Biochemist: What surface of the target does the binder cover? The target is a YlxR domain-containing protein from Meiothermus: MPGKHIPIRQCVACRTRRPKRELLRIVLGEAGPVIDPTGRRPGRGAYVCPDNPECWSEKKLRRFAGAKATELSQALRTLLEGLLPRPS

The starting design is a 91-residue minibinder: MSELRRRKVRMAIAHVDEIIRRIRAKAKREPDNYEYAGLAEDLEYIRRYLIKYGMVSIENILEIREDIRIADPEEGRKLEADFVNVLELLQ

Predicted complex (target, then binder):
């Protein structure tokens, strides 16, 4: 059977290349960035690591989100911070 | 593989090459659309697989078409004919 291609994307914050299914898609909507967990929202998109808080910093998101980087950073922290693995 | 099949595969590759060319051109014109580099890599995989095996997963082609349509609906519409040709040639 021909091999199934696994799409690879690059996190816009840390630039790590990972399988697309492991990344969270962000779409630039007309009113600013929108988190797109299903990957089906039409529009200009980028990807971010959902498991690394360093990737949610305003500074690292500015290249993609520009003036909206603070809003995106806050939205990512709100959505993802409680989902991080607990220390054990 | 028959000579007709080899011609169909070469024609399919030419359509894949045109799709790649347009996606890479979009990446240069629209640097704030970060999906294009990854989409180009997906299509390069299809191209290499077609060259090596003379076949490729139809599901992968359909998935890439849908990913383009989501990322850039207008470009997806413009590329529909090339995708149709690839799918028809590889049946």
């Amino acid at each position: 059977m021909p091999g199934k291609h696994i799409p690879i994307r690059q996190c816009v914050a840390c630039r790590t290349r990972r399988p697309k299914r492991e990344l969270l898609r962000i779409v630039l909507g007309e009113a600013g960035p929108v988190i797109d967990p299903t990957g089906r929202r039409p529009g200009r998109g980028a990807y971010v690591c959902p498991d690394n808080p360093e990737c949610w910093s305003e500074k690292k998101l500015r290249r993609f989100a520009g003036a909206k980087a603070t809003e995106l950073s806050q939205a990512l922290r709100t959505l993802l911070e409680g989902l991080l693995p607990r220390p054990s | 593989m028959s000579e007709l099949r080899r011609r169909k595969v070469r024609m399919a590759i030419a359509h894949v090459d045109e799709i790649i060319r347009r996606i890479r051109a979009k990446a240069k014109r629209e640097p704030d659309n970060y999906e294009y580099a990854g989409l180009a890599e997906d299509l390069e995989y299809i191209r290499r697989y077609l060259i090596k095996y003379g076949m490729v997963s139809i599901e992968n082609i359909l998935e890439i078409r849908e990913d383009i349509r989501i990322a850039d609906p207008e470009e997806g519409r413009k590329l529909e004919a090339d995708f149709v040709n690839v799918l028809e040639l590889l049946q």

Structural biologist: It covers the N-terminal loop and an arginine-rich face of strands and loops, with a hydrophobic patch at V12, A46 and F64. All structures and outcomes here come from prediction and may not reflect real binding.

Biochemist: Each mutation is in the binder, and each variant is compared with the running best. Is D32G positive, negative or null for affinity?

Structural biologist: Null, most likely. Glycine gives up this loop's salt bridge to target R44, which appears dispensable.

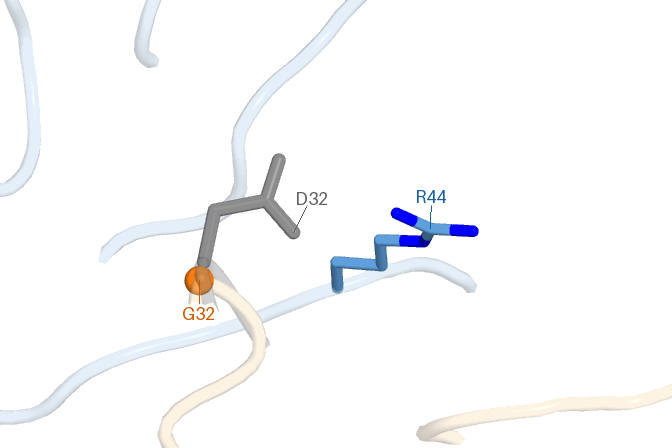
D32G beside target R44, with the old side chain gray, the new one orange and target residues blue. Dashes in these pictures mark polar contacts in a single prediction; the text goes by what most predictions agree on, which may be fewer bonds.

Biochemist: How does predicted affinity change with I70D?

Structural biologist: It falls sharply. In helix 3, I70 lies against target R40 and hydrogen-bonds to G43, backbone to backbone. Aspartate keeps both and adds a salt bridge to R40, which perhaps cannot repay the loss of hydrophobic bulk.

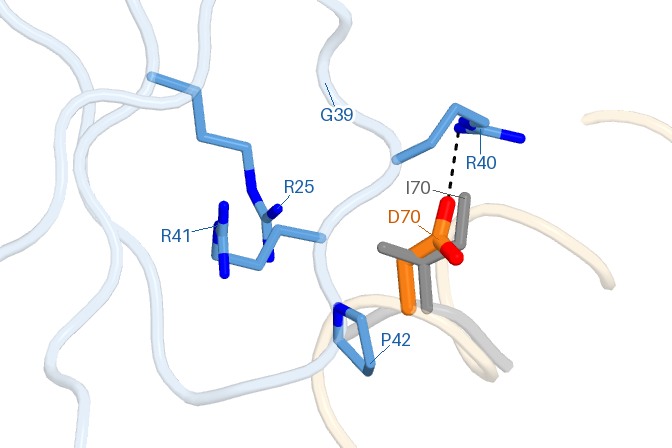
I70D near target R40, R41 and P42.

Biochemist: Does S57L make this a weaker binder?

Structural biologist: No, a stronger one, by prediction. The loop serine has no lasting contact, whereas leucine rests against target G3, plausibly covering exposed backbone. Although binder Y49 loses its hydrogen bond to G3, this becomes the running best.

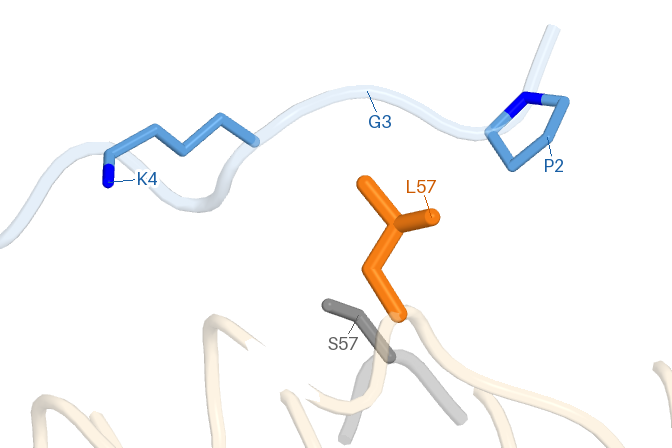
S57L beside target P2, G3 and K4.

Biochemist: How does D42L alter recognition?

Structural biologist: Predicted recognition worsens greatly. D42, in helix 2, hydrogen-bonds to target H5, touches P7 and pairs with R9. Leucine offers neither charge nor hydrogen bonding, and the binder cannot be placed reliably.

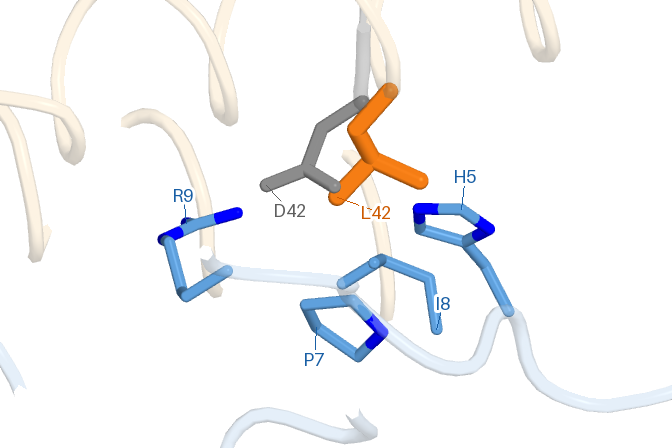
D42L overlaid on the earlier design's pose, near target H5, P7 and R9.

Biochemist: What do Y34W and D42W do to the interaction?

Structural biologist: It is predicted to be greatly diminished, with no dependable binding arrangement. Loop residue Y34 normally covers target V12, A46 and F64. Tryptophan might crowd them, but losing the D42 carboxylate could explain the result alone.

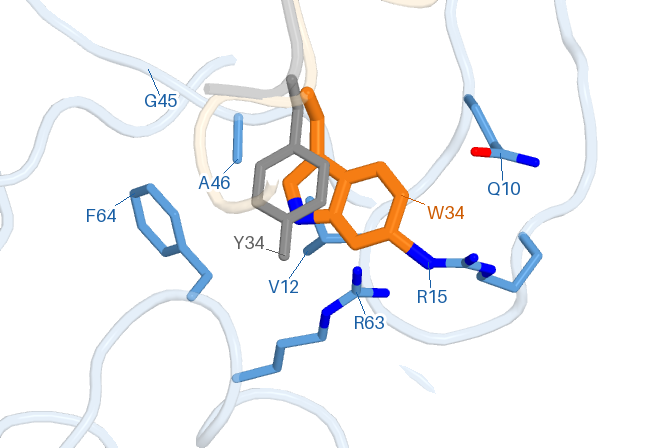
Y34W near target V12, A46 and F64.

Biochemist: How would you rate D42G with I70G?

Structural biologist: Strongly negative, most likely. G42 only grazes target H5 and loses R9, while G70 keeps its backbone bond to G43 but leaves R40. Binder G38 also loses its bond to R9. Glycines may loosen both helices, and neither mutation can be singled out.

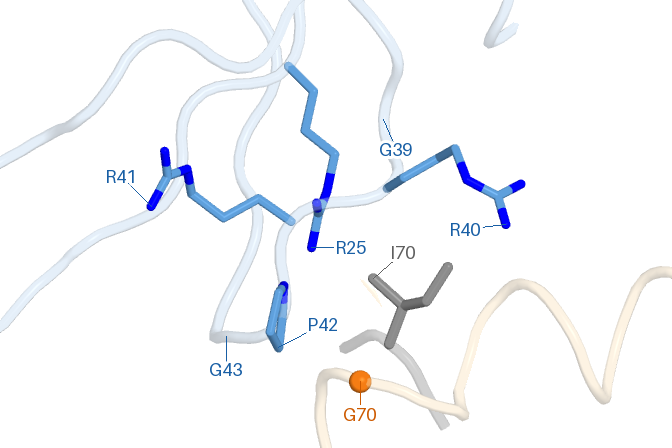
I70G near target R40 and G43.

Biochemist: Describe the affinity change from L39T with Y45F.

Structural biologist: Predicted affinity falls steeply. Both sit in helix 2, where either residue at 39 just brushes target R9. Phenylalanine keeps Y45's contact with target H5 but lacks the hydroxyl to bond to G3's backbone. Binder Y34 also slips off A46 and F64. The hydroxyl may matter, or threonine may disturb the helix.

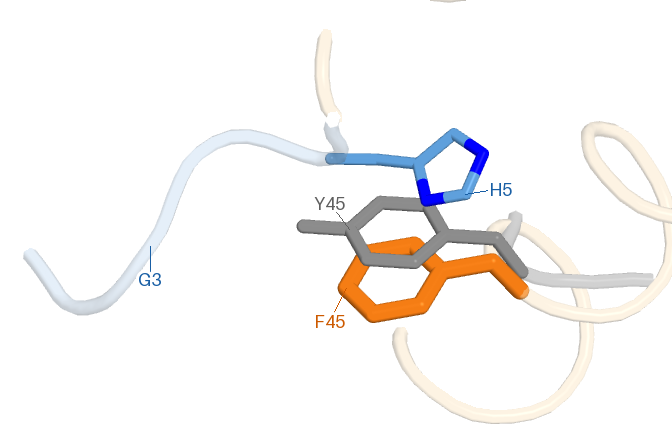
Y45F beside target G3 and H5.

Biochemist: Do I58R and N85A weaken binding?

Structural biologist: No, predicted binding is stronger, and both enter the running best. These positions, in helices 3 and 4, make no sustained target contact before or after, so contacts don't explain the gain.

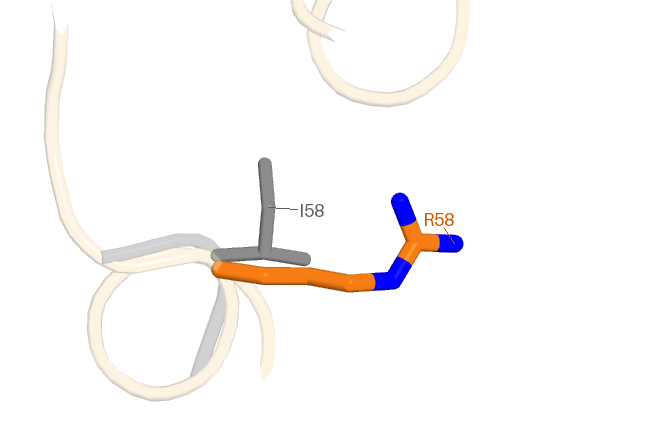
I58R, with no target residue close enough to draw.

Biochemist: What happens to recognition with A71N?

Structural biologist: It worsens in the model. This helix 3 alanine skims target R25, G43 and R44. Asparagine hydrogen-bonds to R44 and the G45 backbone, but binder N33 leaves R44, and Y34 leaves A46 and F64. The larger side chain may displace that loop.

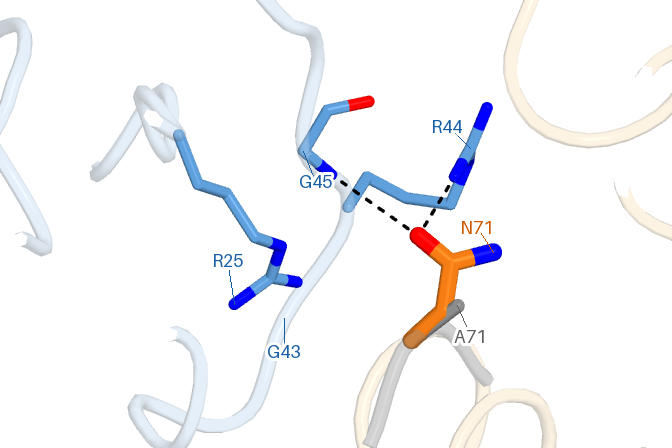
A71N among target R25, G43, R44 and G45.

Biochemist: State how Y45Q with N60Q alters the interaction.

Structural biologist: The predicted interaction is diminished. Both glutamines still touch target H5, and Q60, in helix 3, keeps its backbone bond there. But both positions lose their hydrogen bonds to G3, and binder L57 loses contact with it. Y49 regains its bond to G3, apparently without compensating.

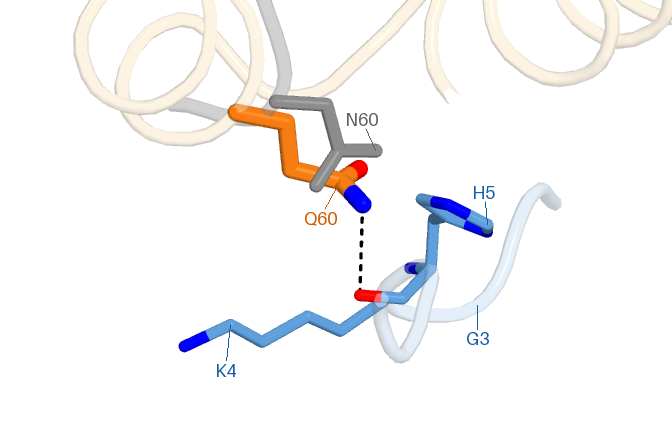
N60Q beside target G3, K4 and H5.

Biochemist: Rate K26A with E30D for affinity.

Structural biologist: Positive, most likely, and this is the new running best. Position 26, in helix 1, has no regular target contact either way. In the loop, D30 forms a salt bridge to target R44 that E30 lacks, while binder N33 and Y34 gain hydrogen bonds to G45's backbone. The loop may sit better, though either mutation could be responsible.

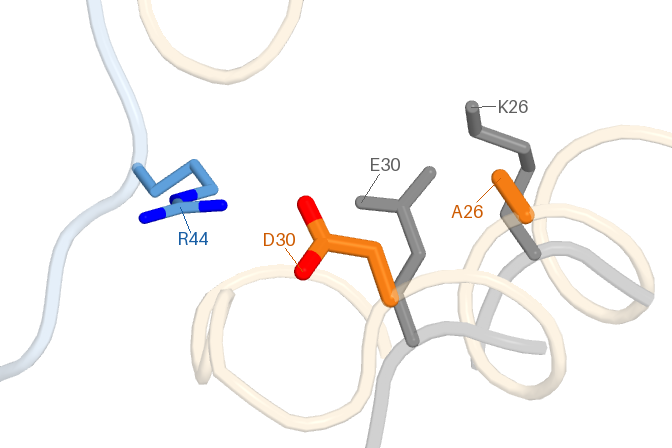
E30D and K26A, with target R44.

Biochemist: What change in affinity follows E35F?

Structural biologist: Predicted affinity drops a long way. E35, in helix 2, pairs with target R25, hydrogen-bonds to Y47 and lies against G45. Phenylalanine keeps none of this, and neighbouring Y34 loses G45, A46 and F64, suggesting that the glutamate also positions the loop.

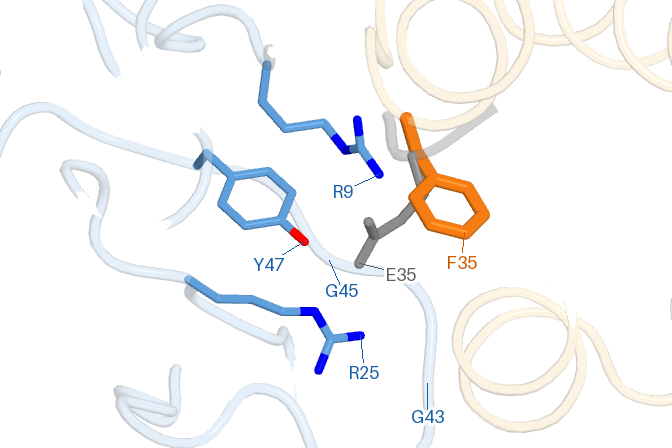
E35F near target R25, G45 and Y47.

Biochemist: Is the binder weaker with D42I and I70W?

Structural biologist: Yes, far weaker by prediction, and its placement is uncertain. Isoleucine removes the carboxylate serving target H5 and R9, so we cannot tell whether tryptophan would fit beside R40.

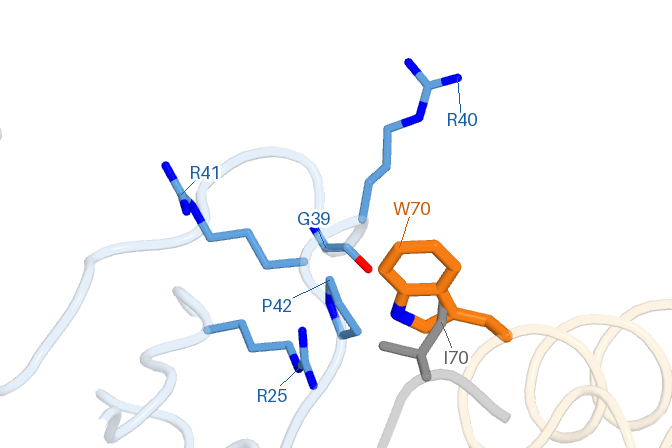
I70W near target R40, R41 and P42.

Biochemist: How does E35L affect recognition?

Structural biologist: Modelled recognition worsens severely, with no trustworthy pose. Leucine is closer to glutamate in size than phenylalanine is, so the likely common problem is losing the polar partner for target R25 and Y47.

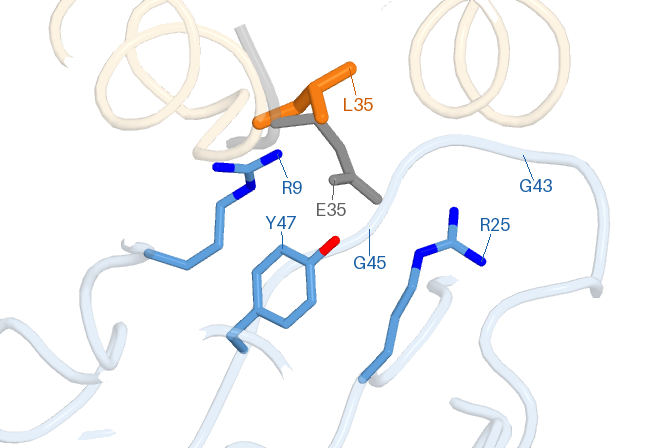
E35L near target R25, G45 and Y47.

Biochemist: How do Y34P and G38S change the interaction?

Structural biologist: It is expected to be diminished. Proline gives up the ring's coverage and the backbone bond to target G45, only grazing Q10 and V12. In helix 2, S38 touches R9 but loses G38's backbone hydrogen bond to it. Binder E35 also loses its bond to Y47. Either mutation could contribute.

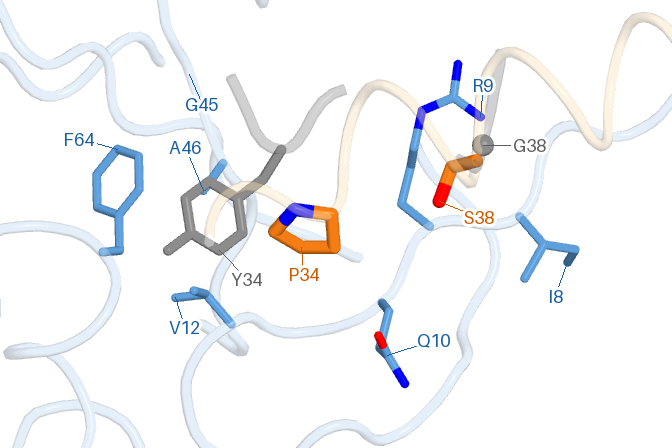
Y34P and G38S near target R9, V12, G45 and F64.

Biochemist: Positive, negative or null for D32G with Y34H?

Structural biologist: Null, most likely, so the running best stands. Position 32 now has only glancing contacts, with either residue. Histidine preserves tyrosine's contacts with target V12, A46 and F64 and its backbone bond to G45, suggesting that a smaller ring suffices.

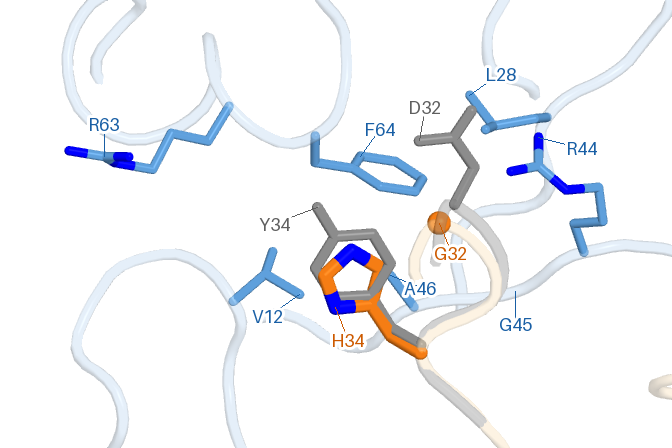
Y34H and D32G near target V12, R44, A46 and F64.

Biochemist: Which design is best overall?

Structural biologist: The one carrying K26A, E30D, S57L, I58R and N85A. It is predicted to bind far better than the start, with a confidently modelled interface: MSELRRRKVRMAIAHVDEIIRRIRAAAKRDPDNYEYAGLAEDLEYIRRYLIKYGMVLRENILEIREDIRIADPEEGRKLEADFVAVLELLQ

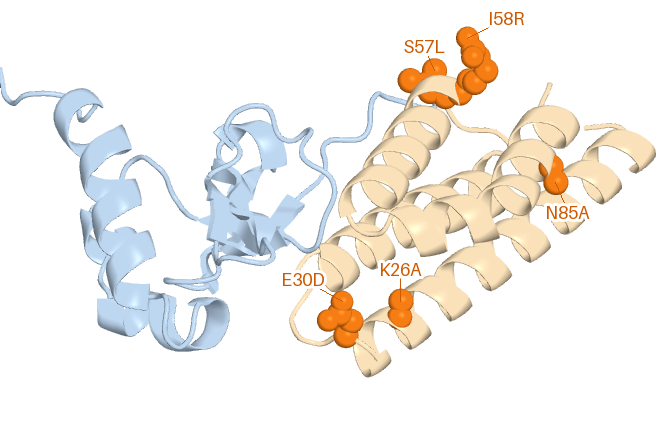
The final complex, with the target pale blue, the binder pale orange and side chains that differ from the start as orange spheres.

Biochemist: What does this target want from a binder?

Structural biologist: The predictions favor well-placed acids, above all E35 for target R25 and Y47, and D42 for target H5 and R9. Binder D30, E41, E63 and D67 add salt bridges, though their individual worth is untested.

They also favor hydrophobic I70 against target R40, leucine at 57 against G3 and a small residue at 71. On evidence from paired mutations, they favor a ring at 34 over the hydrophobic patch, and keeping G38, Y45 and N60 for their hydrogen bonds to the target's N-terminal stretch.

Avoid hydrophobic replacements at 35 and 42, and don't assume that another polar contact helps: I70D and A71N each add polar contacts, yet both lower predicted affinity.